# Side-chain replacements in a minibinder against a TlpA family disulfide reductase

The target is a TlpA family protein disulfide reductase from a Marinimicrobia bacterium, and the binder is a 64-residue helical miniprotein.

Target sequence: MLDSGPVLIDFWALWCAPCMKAMRHLDDLQEKYRDQGLTVLGINLDTERSRSKVRSYIRSKGYGFTVALDPSQESYRRLNGTAMPFTLLVNSTGKIVYRHSGYMPGDEKILESEIQSIITSQERLQ

Starting binder: MKEIYEKILKKVLEEIEKRKIKDRKGKLKVLEKYTKEEFKGLDPEEIDVFYVILAALFEEALNQ

Modelled complex:
Amino acid sequence: MLDSGPVLIDFWALWCAPCMKAMRHLDDLQEKYRDQGLTVLGINLDTERSRSKVRSYIRSKGYGFTVALDPSQESYRRLNGTAMPFTLLVNSTGKIVYRHSGYMPGDEKILESEIQSIITSQERLQ
Amino acid sequence: MKEIYEKILKKVLEEIEKRKIKDRKGKLKVLEKYTKEEFKGLDPEEIDVFYVILAALFEEALNQ
Repeated sequence: MLDSGPVLIDFWALWCAPCMKAMRHLDDLQEKYRDQGLTVLGINLDTERSRSKVRSYIRSKGYGFTVALDPSQESYRRLNGTAMPFTLLVNSTGKIVYRHSGYMPGDEKILESEIQSIITSQERLQ
Repeated sequence: MKEIYEKILKKVLEEIEKRKIKDRKGKLKVLEKYTKEEFKGLDPEEIDVFYVILAALFEEALNQ
């Protein structure tokens, strides 16, 4: 078994306009860092009634990151989500090293810096 | 870590089939059980993180 790389978790919903803006950048990060071990998980919080709309939206955008549906929002509550988008960066030992609510232009650069830090640290330990 | 995830999923699917659990909530409780077992000794938040990751990665398999 190879060591896992960092995991980027993003909670989003169709009614969340800032989530839509942030997800383009998540797709960019996935493309740039997947070969260095980054996994991106978009966890959707819309109700079950919106399942087909959620799938259609992701298909129309062509995003390559993993999307999982959690209509009960149990994952969000378990990780103490308070606002959306809610973004977590997790290192290979399960520690949360970045936790952020909301999206403002420029946040993606901060997040990328944290991803690079994890990857660099993992390379030095190899 | 991938091997650990596969180990957990195998245990979860075996128990789900043995007990004939069909609902999502019940399947997720089984996942939570084996996640806690595999990662005992970690902080509760770290265990919750692995649980959330596993639930997301295996959504399709768990909801067959």

All structures here are predicted, and every effect comes from comparing computed interfaces, with nothing measured.

The binder docks mainly through helix 3. Its Val49, Ile53, Ala56 and Leu57 cover hydrophobic strand residues of the target, while Val52 meets target Ser75 and Leu79. Around them, binder Glu32 and Asp48 pair with target Arg78, Glu45 with target Arg99, and Glu46 with target Lys95. Each mutant is built on, and compared with, the best design so far, called the template.

## 1. E3I/R24Y

Bearing E3I/R24Y, the binder is predicted to bind far less strongly. Position 3, in helix 1, makes no steady contact either way. In helix 2, Arg24 hydrogen-bonds to the backbone of target Leu69, whereas tyrosine finds no partner. Binder Tyr51 also leaves target Glu74. The two replacements cannot be judged separately.

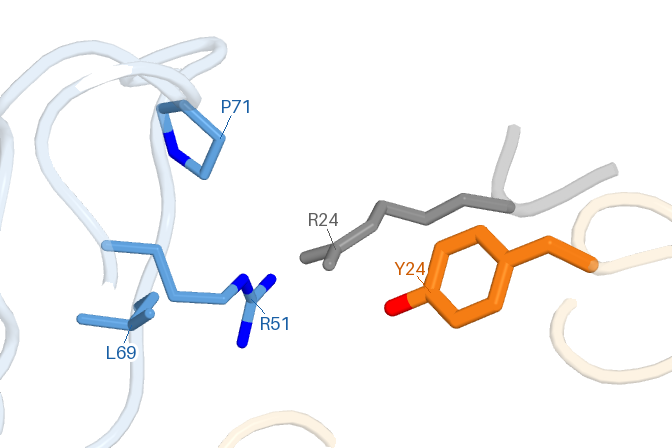
R24Y near target Arg51, Leu69 and Pro71, with the old side chain gray, the new one orange and target residues blue. Here and below, any dashes link polar atoms that lie close in one sampled model; some don't hold up in repeat predictions, and the text doesn't count them.

## 2. E46N/Y51W

E46N/Y51W is expected to leave the binder about as potent as the template, which stays. In helix 3, Asn46 still touches target Gly94 but gives up the salt bridge to Lys95. Trp51 trades the tyrosine's hydrogen bond with target Glu74 for packing that extends to Ser75.

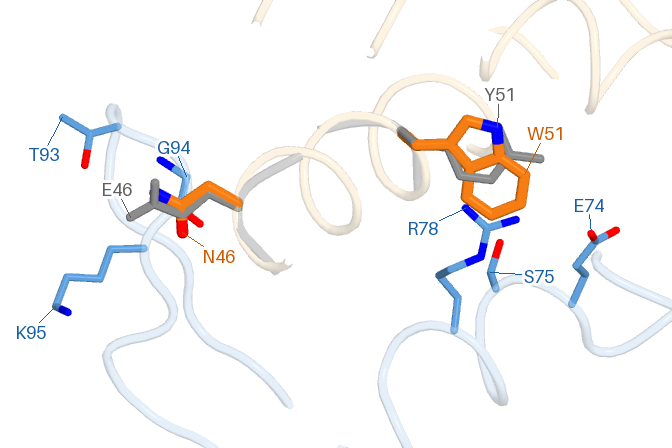
E46N/Y51W with target Glu74, Ser75, Arg78, Thr93, Gly94 and Lys95.

## 3. Y51W

Our calculations indicate that Y51W alone disfavors complex formation. Tryptophan lies against target Glu74 and Arg78 without the hydrogen bond, and binder Ile53 and Leu57 lose contact with target Ile9 and Leu41, respectively. The larger ring may unsettle helix 3, a cost that E46N apparently offsets in mutant 2.

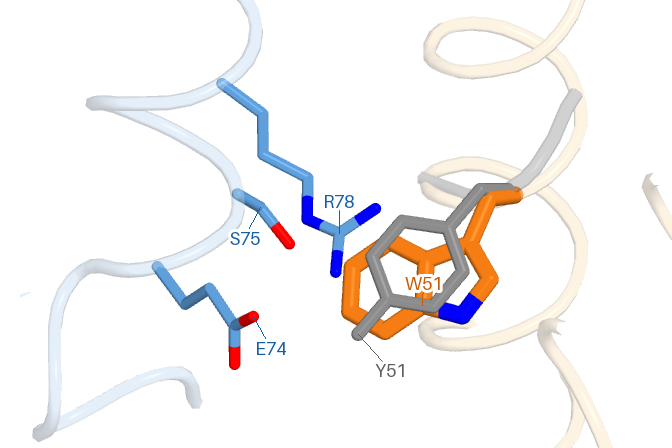
Y51W beside target Glu74, Ser75 and Arg78.

## 4. K2Q/V52I

With K2Q/V52I, predicted binding is far weaker. The binder adopts a different pose: position 52 leaves target Ser75 and Leu79 for the N-terminus and strands, and position 2 swings from grazing that terminus to grazing target Glu74 and Arg78. Isoleucine may be too large for the valine's site, though K2Q could contribute.

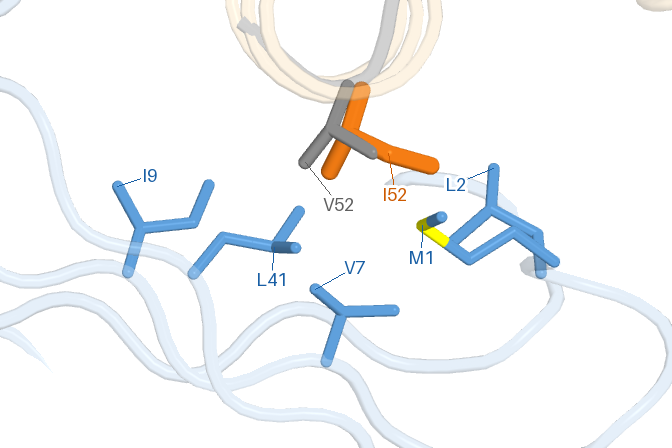
V52I with target Met1, Leu2, Val7, Ile9 and Leu41, the old binder superimposed on the new pose.

## 5. I4V/I53F

I4V/I53F is predicted to make the binder far less potent. Position 4 has no steady contact before or after. Ile53 nestles among target Val7, Ile9 and Leu41, whereas phenylalanine exchanges Ile9 for Thr39 and the pose shifts. A rigid ring probably fits this patch less well than a branched chain.

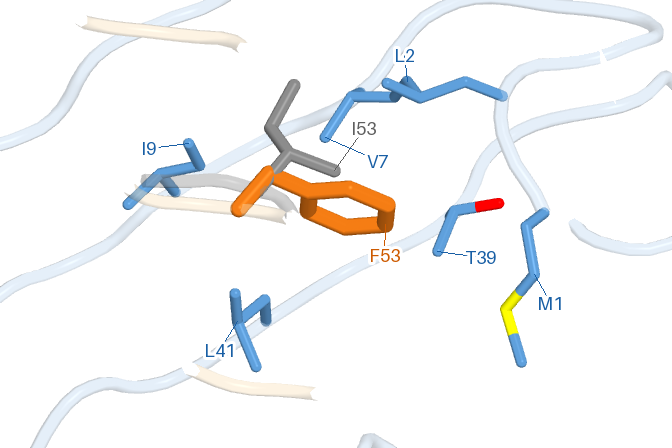
I53F among target Met1, Leu2, Val7, Ile9, Thr39 and Leu41.

## 6. E46Q/V49T

The calculations show E46Q/V49T favoring complex formation, so this mutant becomes the template. Gln46 gives up the salt bridge but packs against target Gly94 and Lys95 and hydrogen-bonds to the backbone of Thr93. Thr49 keeps the valine's contact with target Val90 and loses Ile96. An amide can donate a hydrogen bond where a carboxylate cannot, which may suit this loop, but neither replacement is tested alone.

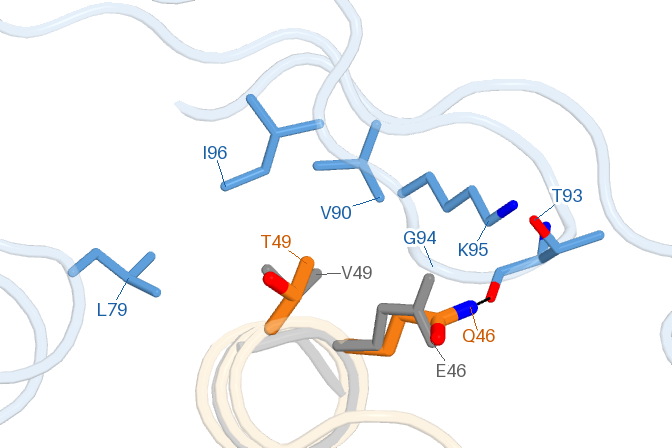
E46Q/V49T with target Leu79, Val90, Thr93, Gly94, Lys95 and Ile96.

## 7. E32I/D48F

Carrying E32I/D48F, the binder is expected to bind far more weakly. Both salt bridges to target Arg78 disappear. Ile32 makes no steady contact, Phe48 lies against target Ser75, Arg78 and Leu79, and the pose shifts. Hydrophobic packing seems a poor substitute for pairing the arginine's charge.

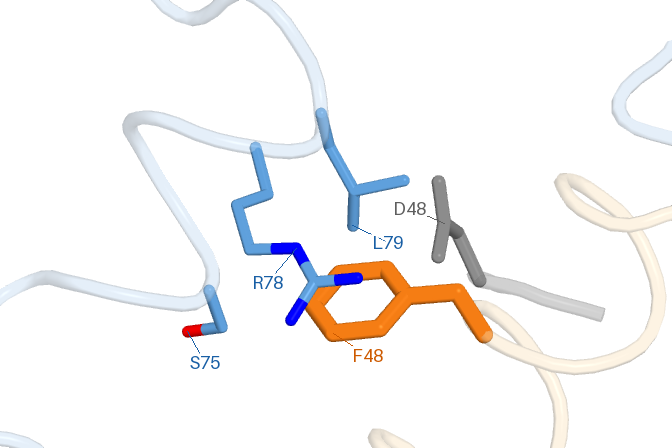
D48F beside target Ser75, Arg78 and Leu79.

## 8. Y5Q/A55M

Y5Q/A55M renders the binder more potent in the model, and both replacements enter the template. Neither original residue has a steady contact. Gln5 only brushes target Leu2, but Met55 reaches from helix 3 to target Ile43 and Asp70, plausibly filling unused space, although its share is not isolated. The gain comes even as binder Tyr51 loses its hydrogen bond to target Glu74.

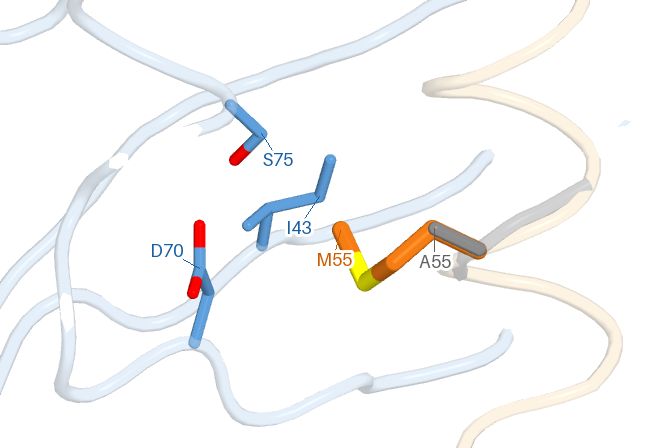
A55M with target Ile43, Asp70 and Ser75.

## 9. M1F/R24Q

Our calculations indicate that M1F/R24Q strongly disfavors the complex. In this template, Arg24 engages target Leu69, Asp70 and Ser72, and glutamine holds none of them. Phe1 moves from the methionine's place at target Asp3 to target Met1 and Leu2, while binder Phe39 and Leu42 lose target Met1. Either disturbance could matter.

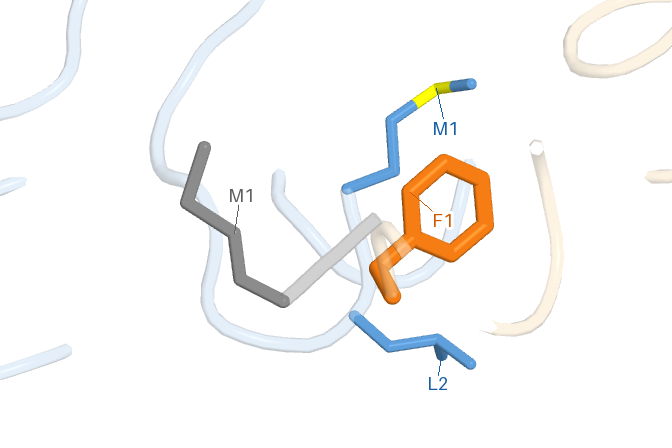
M1F near target Met1 and Leu2, the old binder superimposed on the new pose.

## 10. E32T/V52E

Bearing E32T/V52E, the binder is predicted to bind far less strongly. No reliable pose emerges, so the new contacts are unknown. Threonine cannot form Glu32's salt bridge to target Arg78, and glutamate would probably bury a charge where Val52 meets target Ser75 and Leu79.

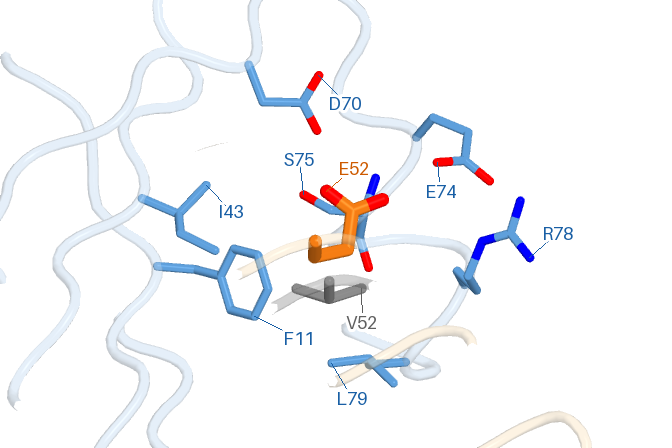
V52E, laid onto the template's pose, near target Phe11, Ile43, Asp70, Glu74, Ser75, Arg78 and Leu79.

## 11. M1Y/R24N

M1Y/R24N is expected to leave the binder far less potent. Asn24 keeps none of the arginine's contacts, and Tyr1 touches target Ser4 instead of Asp3. Binder Leu42 and Phe50 lose their hold on the target's N-terminus. As in mutant 9, the aromatic residue and the missing arginine are confounded.

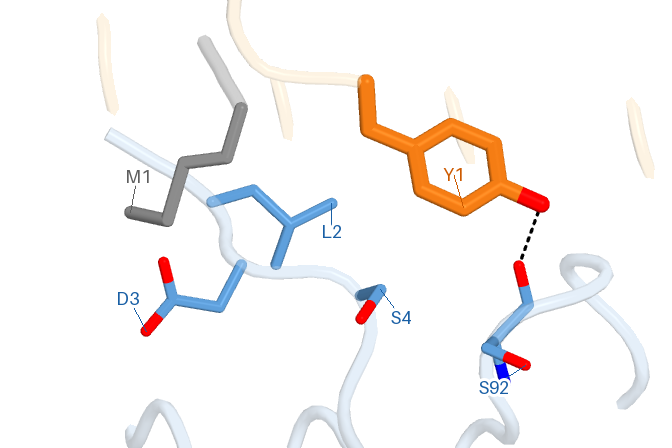
M1Y near target Leu2, Asp3, Ser4 and Ser92, the old binder superimposed on the new pose.

## 12. E32M/A56M

By calculation, E32M/A56M strongly disfavors complex formation. Met32 merely grazes target Arg78, with no salt bridge. Met56 keeps the alanine's contacts with target Leu41 and Ile43 and extends to Ala68 and Asp70. Binder Arg24 loses hydrogen bonds in that region, suggesting crowding.

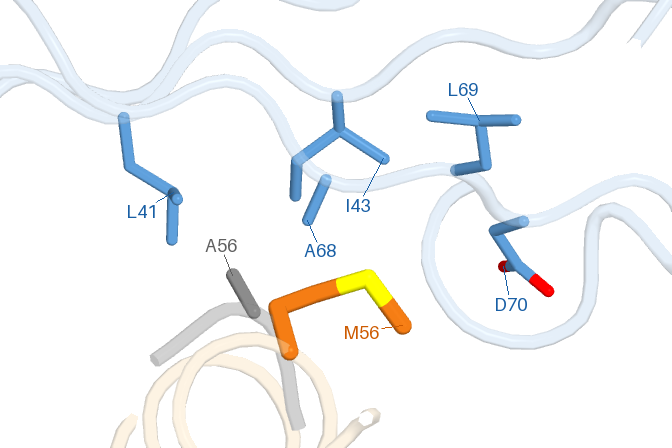
A56M with target Leu41, Ile43, Ala68, Leu69 and Asp70.

## 13. E6K

With E6K, predicted binding strength is essentially unchanged, and the template stays. Neither side chain at this helix 1 position has a steady target contact, which probably explains why reversing the charge matters little.

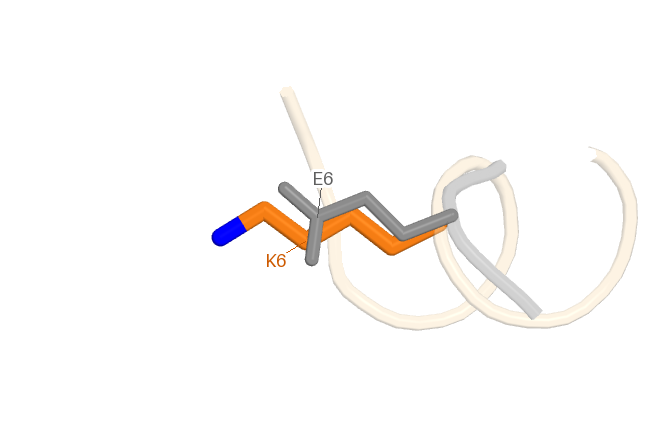
E6K, with no target residue close enough to be drawn.

## 14. L57Y

L57Y makes the binder less potent in the model. Tyrosine retains the leucine's contact with target Leu41 and adds Thr39, but binder Met1, Phe39 and Leu42 lose contacts with the target's N-terminus. The longer, more polar side chain may disturb how the partners sit.

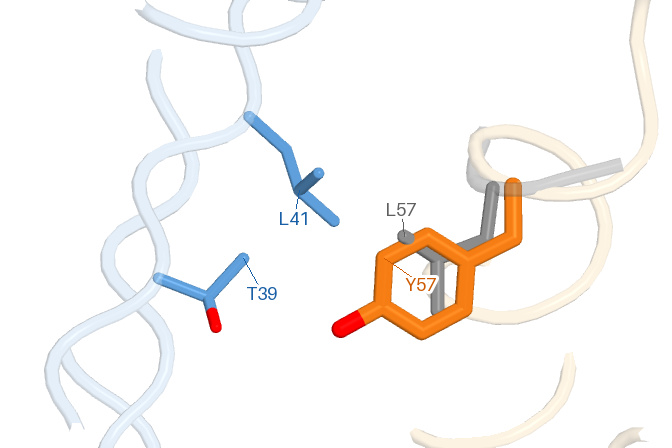
L57Y against target Thr39 and Leu41.

## 15. A56F

Our calculations indicate that A56F strongly disfavors the complex. The ring reaches beyond target Leu41 and Ile43 to Ala68, Asp70 and Ser75, while binder Arg24 loses its bonds to target Leu69 and Asp70. This single replacement echoes mutant 12 and suggests that position 56 has little room to spare.

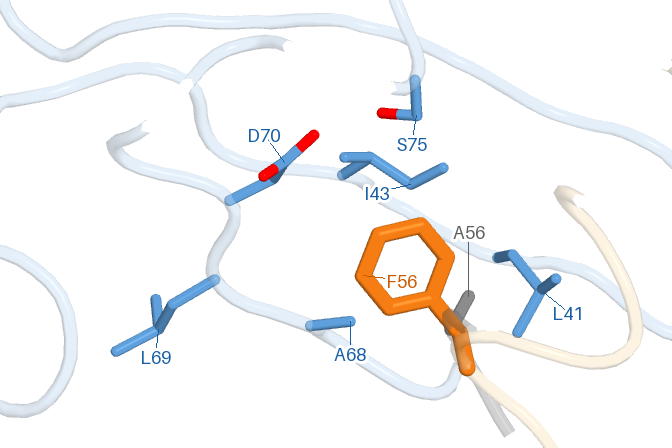
A56F among target Leu41, Ile43, Ala68, Leu69, Asp70 and Ser75.

## 16. Q5Y/E45Y

Bearing Q5Y/E45Y, the binder is predicted to bind less strongly. The restored Tyr5 brushes target Leu2, as glutamine does. In helix 3, Tyr45 exchanges the salt bridge with target Arg99 for a hydrogen bond, bonds to the Leu79 backbone and packs more widely. These gains may not repay the lost charge pair, or reverting position 5 may carry the cost.

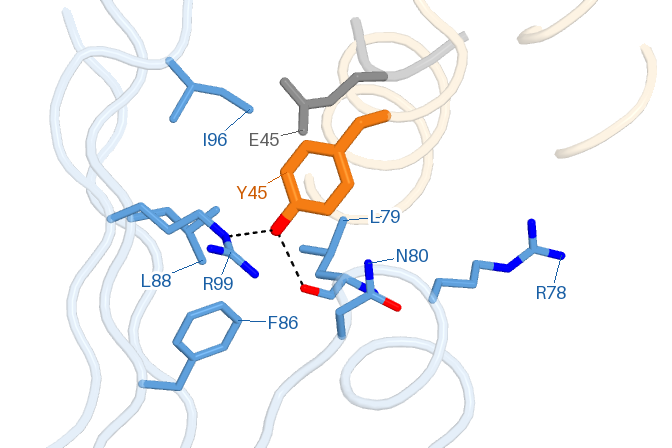
E45Y with target Arg78, Leu79, Asn80, Phe86, Leu88, Ile96 and Arg99.

## 17. E59Q

E59Q is expected to render the binder more potent, and it joins the template. Late in helix 3, Glu59 forms salt bridges with target Arg51 and Arg55. Glutamine gives these up, stays against target Ala68 and hydrogen-bonds to the Leu69 backbone, which may be worth more than exposed ion pairs. The backbone of binder Glu3 and Ile4 also gains bonds to target Asp3.

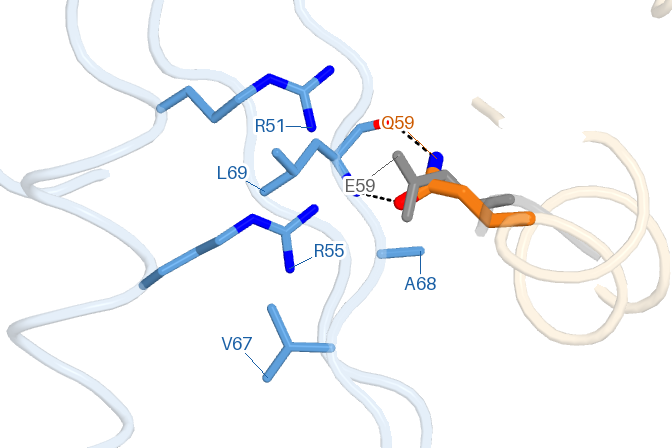
E59Q with target Arg51, Arg55, Val67, Ala68 and Leu69.

## 18. E3K

The calculations find E3K roughly neutral toward complex formation, so it is not kept. Position 3 bonds to target Asp3 through its backbone, which lysine supplies as well as glutamate does.

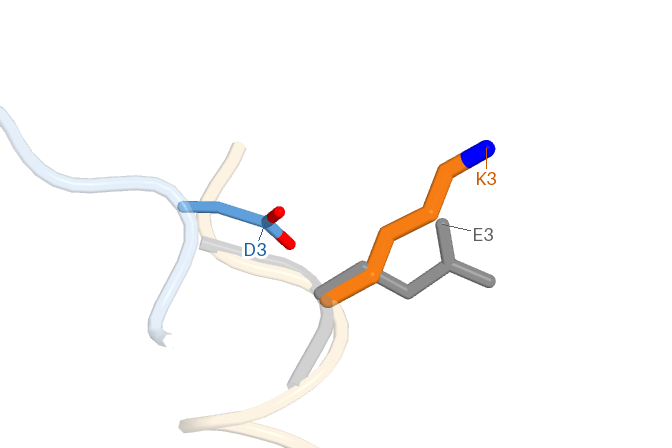
E3K beside target Asp3.

## 19. K2S/R24E

With K2S/R24E, the binder is predicted to bind about as strongly, and the template stays. Glu24 abandons target Leu69 and Asp70 and only skims Arg51. Lys2 barely reaches target Asp3, whereas Ser2 packs there and hydrogen-bonds to the backbone of target Leu2. Ser2 may compensate, or Gln59 may now secure Leu69 sufficiently. Either way, Arg24 is not indispensable here.

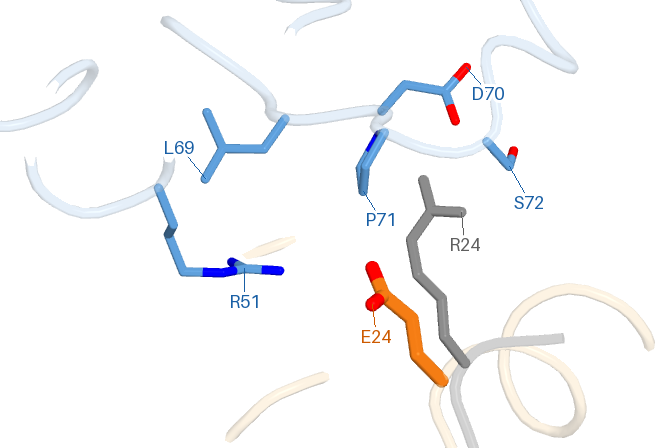
R24E near target Arg51, Leu69, Asp70, Pro71 and Ser72.

## What the predictions favor

The best design is mutant 17, which carries Y5Q/E46Q/V49T/A55M/E59Q. It has a confidently modelled interface and is predicted to bind far better than the start.

Final binder: MKEIQEKILKKVLEEIEKRKIKDRKGKLKVLEKYTKEEFKGLDPEQIDTFYVILMALFQEALNQ

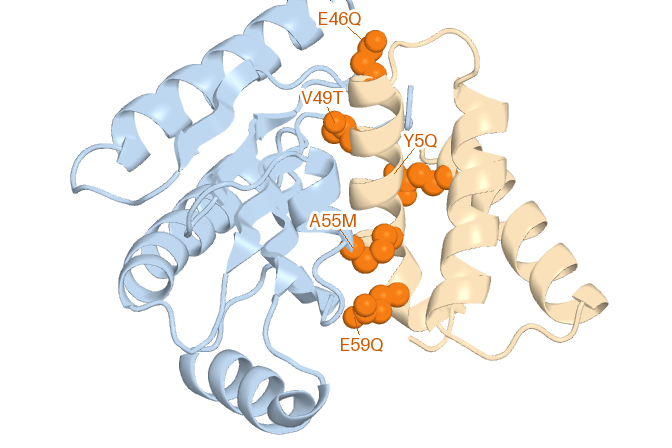
The final complex, with the target pale blue, the binder pale orange and side chains that differ from the start as orange spheres.

The predictions favor a closely fitted hydrophobic face on binder helix 3: valine at 52, branched aliphatic residues at 53 and 57, and alanine at 56. Together these cover target Val7, Ile9, Leu41, Ile43 and Leu79. Position 55 accepts a long, flexible methionine, and position 49 a threonine against target Val90.

At the rim, the favored designs keep binder Glu32 and Asp48 facing target Arg78, and Glu45 facing target Arg99. They place glutamines at 46 and 59, where an amide can bond to the target backbone, with the clearest evidence at 59. Arg24 is a reasonable default, though replaceable in one context, and charge at binder positions 3 and 6 matters little.

The changes to avoid are added bulk at binder positions 51, 53, 56 and 57 and, judging from paired replacements only, a larger or charged residue at 52, an aromatic at 1, or removal of the acids that face the target's Arg78 and Arg99.